# Designing a minibinder against a Paenibacillus CheX-like domain

The target was a chemotaxis phosphatase CheX-like domain-containing protein from Paenibacillus.

Target sequence: MNHEEQYFQAFMAKSAAYITGLGISGLRELEDDEEGLYLEDVTAFIQLSGVIQGGVILTVDHGLAGALAHKFMLEDITEEEAAQYGVEVVAEIANVISGNALTDRDEHDIFLGAPLVIVTKKAELRSKFSNFFVKRFQTNSGNFYCIYIPSQNKSELARILAI

Starting binder: STRYRLEVKQRDPDGDEVILLIFPFESDEDEEEEVKDVLLAYVEFAEDLIAGAEIVRVYKVGPDGPRLVYDSEPDQFYDLN

The predicted pose of the binder on its target:
Amino acid sequence: MNHEEQYFQAFMAKSAAYITGLGISGLRELEDDEEGLYLEDVTAFIQLSGVIQGGVILTVDHGLAGALAHKFMLEDITEEEAAQYGVEVVAEIANVISGNALTDRDEHDIFLGAPLVIVTKKAELRSKFSNFFVKRFQTNSGNFYCIYIPSQNKSELARILAI
Amino acid sequence: STRYRLEVKQRDPDGDEVILLIFPFESDEDEEEEVKDVLLAYVEFAEDLIAGAEIVRVYKVGPDGPRLVYDSEPDQFYDLN
């Protein structure tokens, strides 16, 4: 199993574990299909660099983002506040999960960028990212997908994140 | 830092604009040409990521609300200050 596949397996496992550990119930894996891949409503993108390169993505529907905000915050919040905080909470959760997915055996030189968080309104990913990894999950609060877009050329994603 | 909002849109069959993506971001750049480079980097990111990205607009978010600073349809920057 190559480094890219190893990292993605850890990322999806840590995503499922973290989200259920927050108290989200009803987790199940959905079957993969070959149709176009759509981002949900709130998307966190984290650059990977080093021995693997690309972008790792946690994308979450509106209902689940709100539920995560309710679970993540230390104080009671309204539904309106949960919708607003959901964007930031998804970014924080993705940052934690992506860090947790790094192996601690002889691993190296995988570096994480700061999360970029996007409201994606069910936007479709461009088909030119033909070799991406995806795992879809359903919960009682909504769906989330784990996605990894490998990049063999840092300039593709570095251009995106070059600031 | 300066706050921006990037919107990706597509026209529906009636000609109305439909939002596909909203991307808030911040930048510490304050020189005009560096700001343009940063804004175009985010525009390129959004166009490369999302299928059907017909229109990209970037707004600067200030005390008086959002103000348009880039529009891809004419491919034009507006007053960045």

All structures and outcomes below were computed, and none was measured in an experiment.

## I19→K/F45→I

Binder I19, on the second strand, grazed target K121, while binder F45, on the first helix, packed against target F45 and I160. Changing both was predicted to be deleterious, so the starting binder remained the template, the best design so far. No reliable pose emerged. Isoleucine may have fitted the hydrophobic patch poorly, but the lysine could also have been responsible.

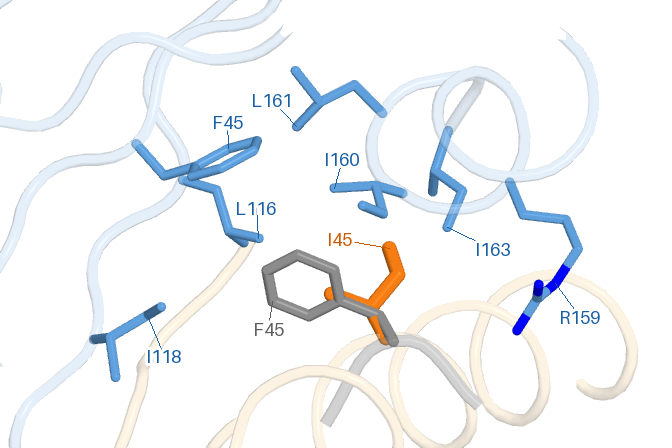
F45→I near target F45, L116 and I160, with the old side chain gray, the new one orange and target residues blue. Each close-up shows one of several predicted models, with close polar atoms joined by dashes; the discussion ignores those that don't recur across predictions.

## Y42→N/I50→L

The binder's helix residue Y42 lay against target I163, and its loop residue I50 against target A123. This design ranked lower than the template and could not be placed with confidence. Replacing an aromatic ring with a small amide plausibly cost nonpolar contact, although neither change was tested alone.

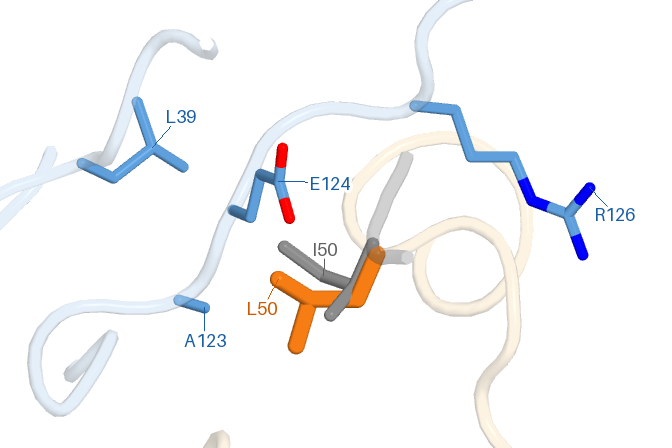
I50→L near target A123 and E124, with the variant laid onto the template's pose.

## P24→L

P24, on the binder's second strand, made only slight contact with target V117. Leucine was favored by the calculation, and this design became the template.

L24 packed on V117 and formed a backbone hydrogen bond with it. Proline lacks an amide hydrogen, so its replacement probably extended the pairing between the two proteins' strands. Binder F25 and Y42 also gained packing on target L116, and the L20 backbone bonded to target T120, while binder A51 lost its contacts with target E124.

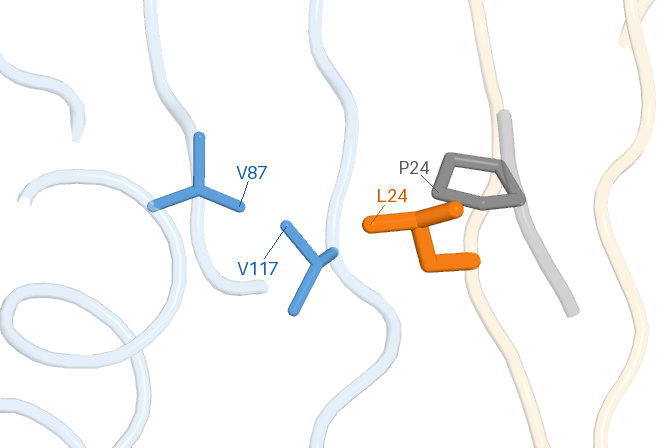
P24→L beside target V87 and V117.

## L21→H/L24→K

On the same binder strand, L21 packed on target I118 and T120, and L24 on target V117. The pair of changes ranked far worse and left the binding mode unresolved. Both put polar groups against largely nonpolar surface, a likely but inseparable cost.

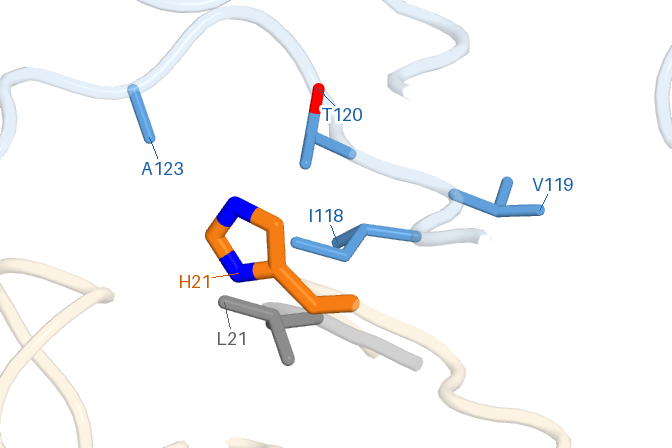
L21→H near target I118, V119 and T120.

## V38→A/L49→Y

In the binder helix, V38 touched target I163 and L49 rested on target L125. The calculation strongly disfavored this design, yielding no dependable pose. Tyrosine may have been too bulky for the site, though shortening V38 could have contributed.

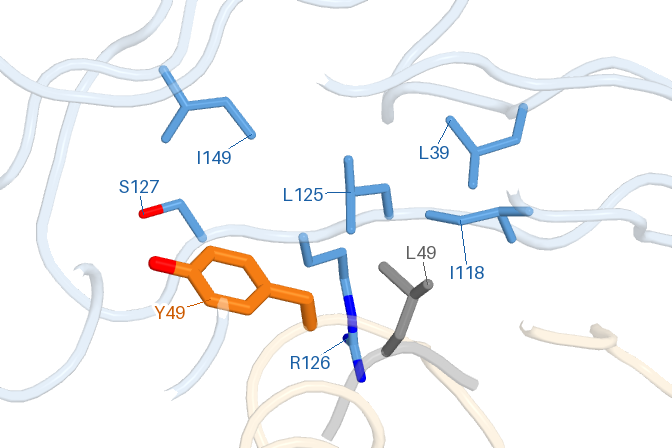
L49→Y near target I118, L125 and I149.

## F45→Y

In the template, binder F45 sat among target F45, L116, I160 and L161. Tyrosine was predicted to destabilize the complex, and its pose was uncertain. The only addition was a hydroxyl, which probably lacked room or a hydrogen-bonding partner among these nonpolar side chains.

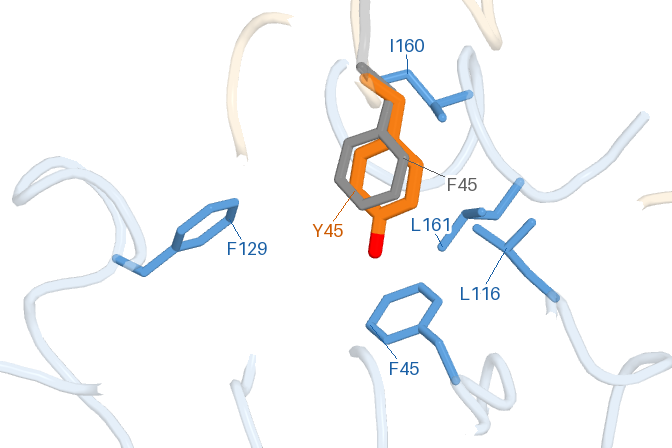
F45→Y near target F45, L116, I160 and L161, with the variant laid onto the template's pose.

## L21→A

Binder L21 packed against I118 and T120 on the target's strand. With alanine the design ranked far higher and became the template.

A21 only brushed target I118, V119 and T120. Binder A51 regained its backbone bond and packing with target E124 and also packed on R126, while the bond from binder L20 to target T120 and the salt bridge from binder D48 to target K128 disappeared. Removing bulk may have let the binder settle more comfortably against the target.

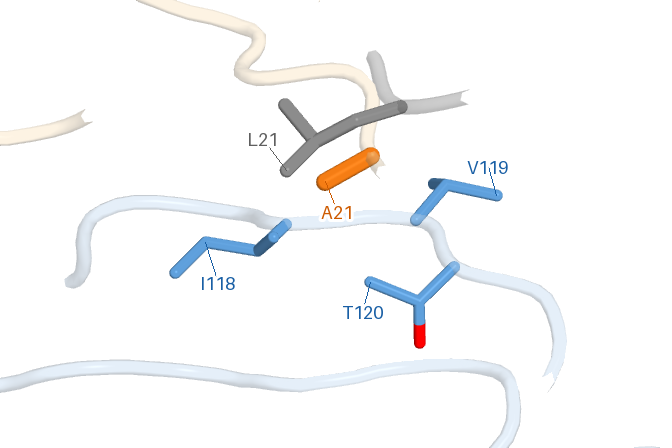
L21→A beside target I118, V119 and T120.

## D37→E/D48→Y

Binder helix residue D37 had no persistent target contact, and D48 hydrogen-bonded through the backbone to target R126. The changes were predicted to be neutral and were not kept. E37 remained unengaged, while Y48 preserved the bond and packed on target F129 and Q152, extra contact that brought no evident gain.

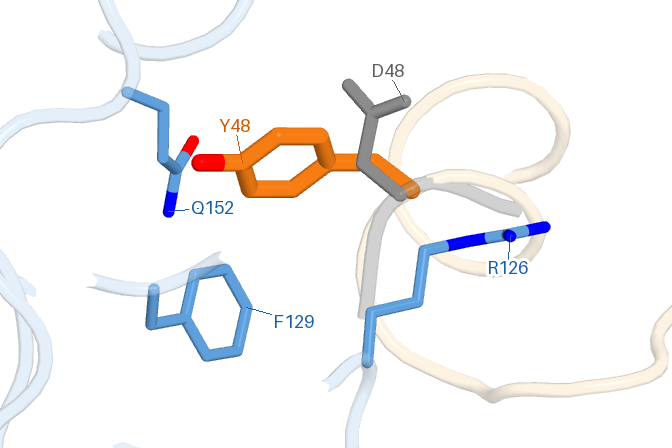
D48→Y near target R126, F129 and Q152.

## Y42→W

Y42, in the binder helix, packed on target L116. Tryptophan was predicted to be strongly deleterious.

W42 reached target I160 and L161 as well as L116. Binder L20 gained a backbone bond to target K121 and the D48 salt bridge returned, but binder L24 no longer packed on target V117. The larger ring may have disturbed the seating of the binder's strand.

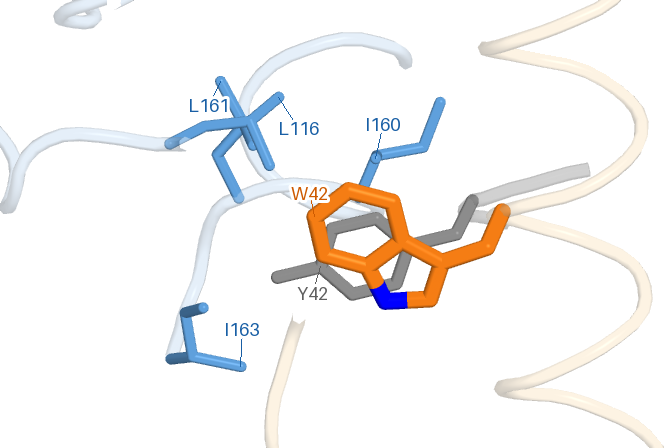
W42 replacing Y42 near target L116, I160 and L161.

## V18→R

V18, on the binder's second strand, had no lasting contact with the target. The arginine design ranked about level with the template, which was retained. R18 formed no stable contact either, suggesting that the position lay outside the interface.

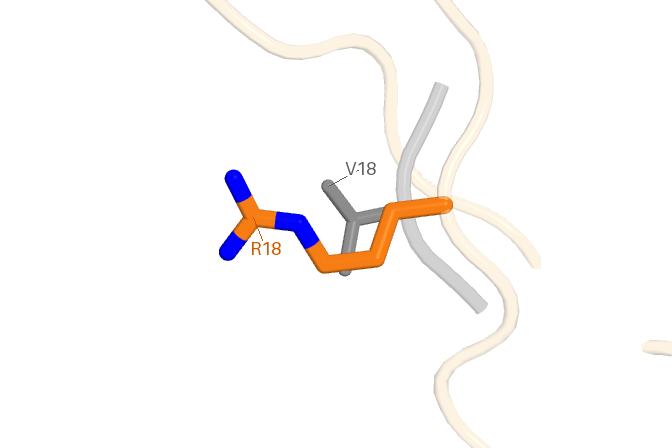
V18→R, with no target residue close enough to be drawn.

## F45→L/A51→K

Binder F45 now packed on target F45, L116 and L157. In the loop after the helix, binder A51 shared a backbone bond with target E124 and packed on E124 and R126. Together the changes were predicted to be beneficial, and both entered the template.

L45 packed on target F45 and I160, while K51 kept alanine's contacts and added a salt bridge to E124. The bond from binder L20 to target T120 and the bridge from binder D48 to target K128 returned. Charge pairing or a better hydrophobic fit could explain the gain, but neither change was isolated.

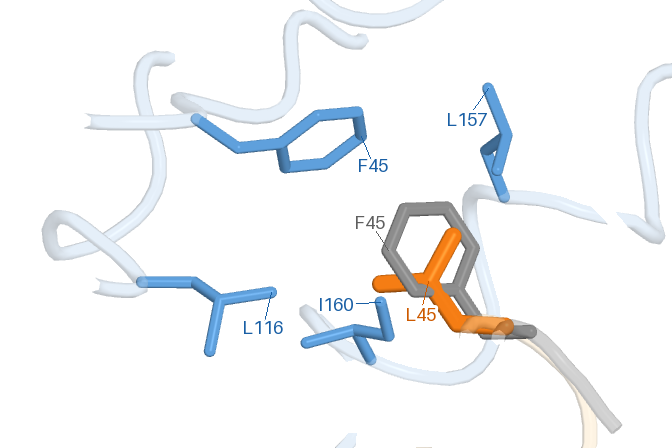
F45→L among target F45, L116, L157 and I160.

## E44→N

Binder helix residue E44 had paired with target R159 in the starting design but had no steady partner in this template. Asparagine left the ranking essentially unchanged and was not adopted. N44 merely grazed R159, so the negative charge appeared dispensable here.

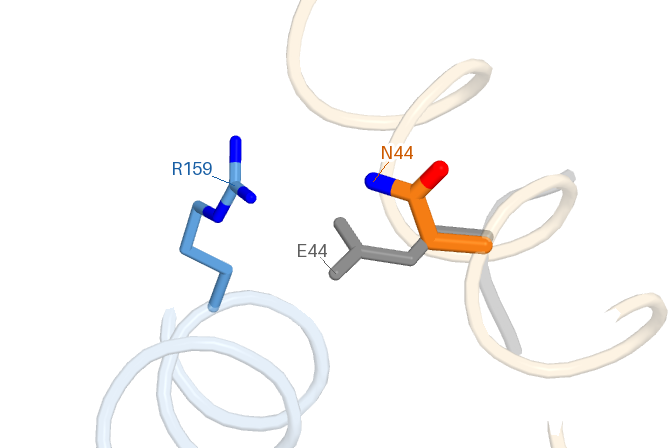
E44→N near target R159.

## L24→E/V38→I

Binder L24 provided both packing and a backbone bond to target V117, whereas V38 was by now not consistently touching the target. This design ranked much lower.

E24 kept the bond but lost the packing, and I38 reached target I163. A carboxylate beside a valine was the likelier liability, in keeping with the earlier L24→K design, although both designs carried a second change.

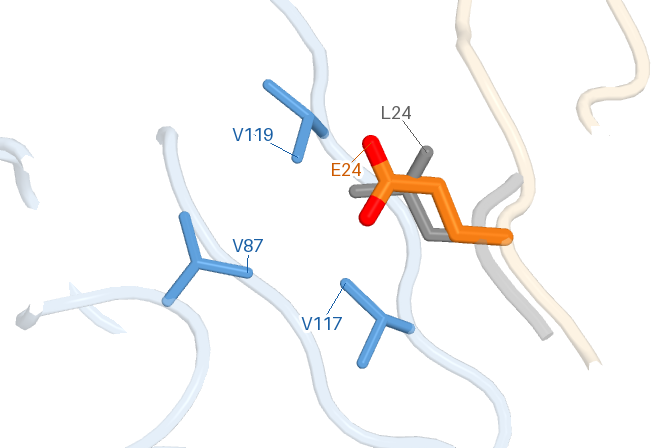
L24→E near target V87, V117 and V119.

## I22→F

I22, on the binder strand, was hydrogen-bonded backbone to backbone with target V119. The calculation was indifferent to phenylalanine, and the template stayed as it was. F22 made the same bond, suggesting that the main chain did the work at this position.

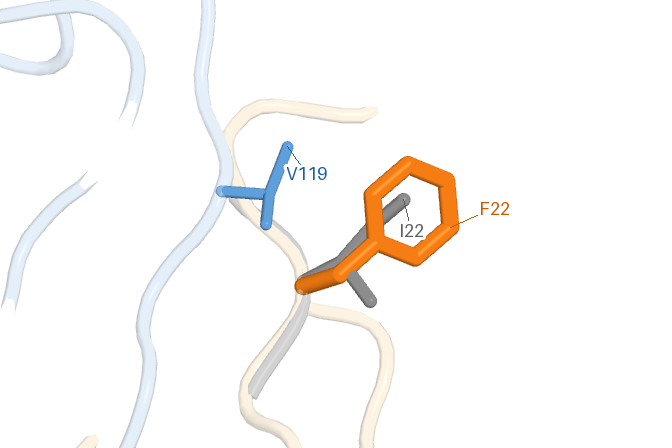
I22→F beside target V119.

## L20→F/A21→N

The backbone of binder L20 bonded to target T120, and A21 lightly touched target I118, V119 and T120. The combination was strongly disfavored by the calculation.

F20 packed on those same target residues and N21 made a backbone bond with V119, but binder L24 lost its packing on target V117. Added bulk at either position may have shifted the strand pairing.

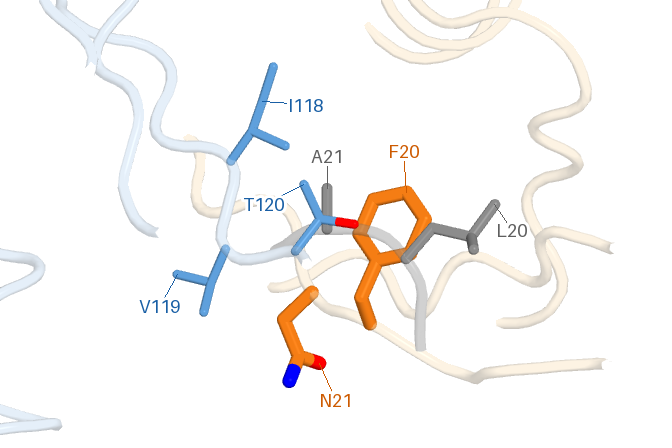
L20→F/A21→N near target I118, V119 and T120, with the old binder laid onto the new pose.

## L49→F

Binder L49 packed on target L125 and F129 and shared a backbone bond with R126. Phenylalanine was predicted to destabilize the complex substantially.

F49 kept these contacts and added target F45, I118 and I149, while binder Y42 reached target I163. However, binder L45 lost its packing on target F45, and binder L20 its bond to T120. The ring probably overfilled the site and displaced its neighbors, as tyrosine may have done.

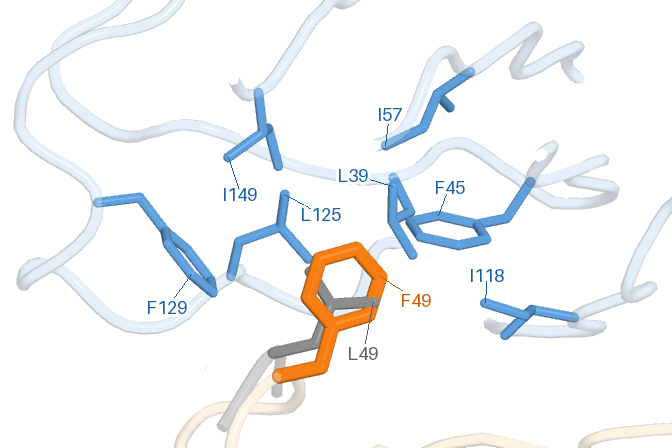
L49→F among target F45, I118, L125, F129 and I149.

## L49→R

This change replaced the same binder leucine, seated on target L125 and F129 and bonded to R126. Arginine ranked far worse than the template.

The binder shifted, leaving R49 against target I163. Binder F25 lost its packing on target L116, binder L45 separated from target F45, and the D48 salt bridge broke. The hydrophobic site apparently could not accommodate a long, charged side chain.

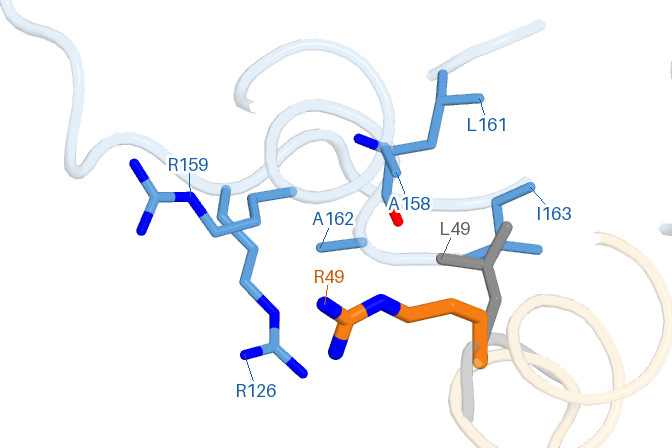
L49→R near target R126 and I163, with the old binder laid onto the new pose.

## S27→D/L45→A

Binder strand residue S27 had no regular target contact, while binder L45 packed on target F45 and I160. The changes were predicted to be markedly deleterious and were dropped.

D27 stayed out of contact, and A45 touched I160 but no longer target F45. An underfilled hydrophobic site was the likelier cause, though an effect of the aspartate could not be excluded.

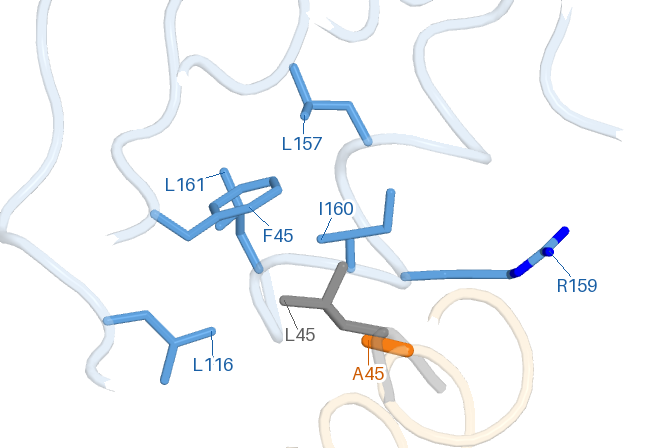
L45→A near target F45, L116 and I160.

## The resulting design

The best design carried L21→A/P24→L/F45→L/A51→K. It ranked far higher than the starting binder, and its interface was predicted with confidence.

Final binder: STRYRLEVKQRDPDGDEVILAIFLFESDEDEEEEVKDVLLAYVELAEDLIKGAEIVRVYKVGPDGPRLVYDSEPDQFYDLN

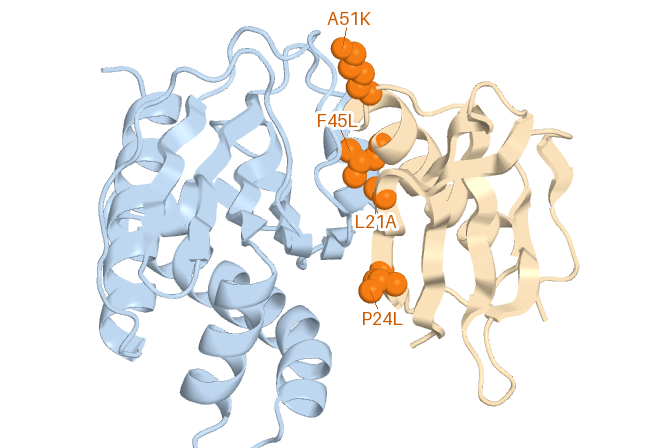
The final complex, with the target pale blue, the binder pale orange and side chains that differ from the start shown as orange spheres.

## What the predictions favor against this target

The predictions favored a binder strand paired with target V117 and V119 through the backbones of binder positions 24 and 22. Position 24 was best served by a nonpolar side chain with a free backbone amide, such as leucine, and position 21 by a small one, alanine. Binder F23, F25 and Y42 covered target L116, with F23 also on I118.

On the helix, the favored arrangement placed medium-sized hydrophobic residues at binder position 45, against target F45 and I160, and at position 49, against target L125 and F129. Binder I50 rested on target A123. Nearby, binder K51 and D48 complemented the charges of target E124 and K128, although D48 appeared replaceable.

The calculations argued against tryptophan at binder position 42, tyrosine at 45, and phenylalanine or arginine at 49. Less directly, paired changes cautioned against charge at 24, larger polar residues at 21 and alanine at 45. Added contacts were not enough in themselves: larger side chains that touched more of the target often ranked lower, with established contacts lost elsewhere.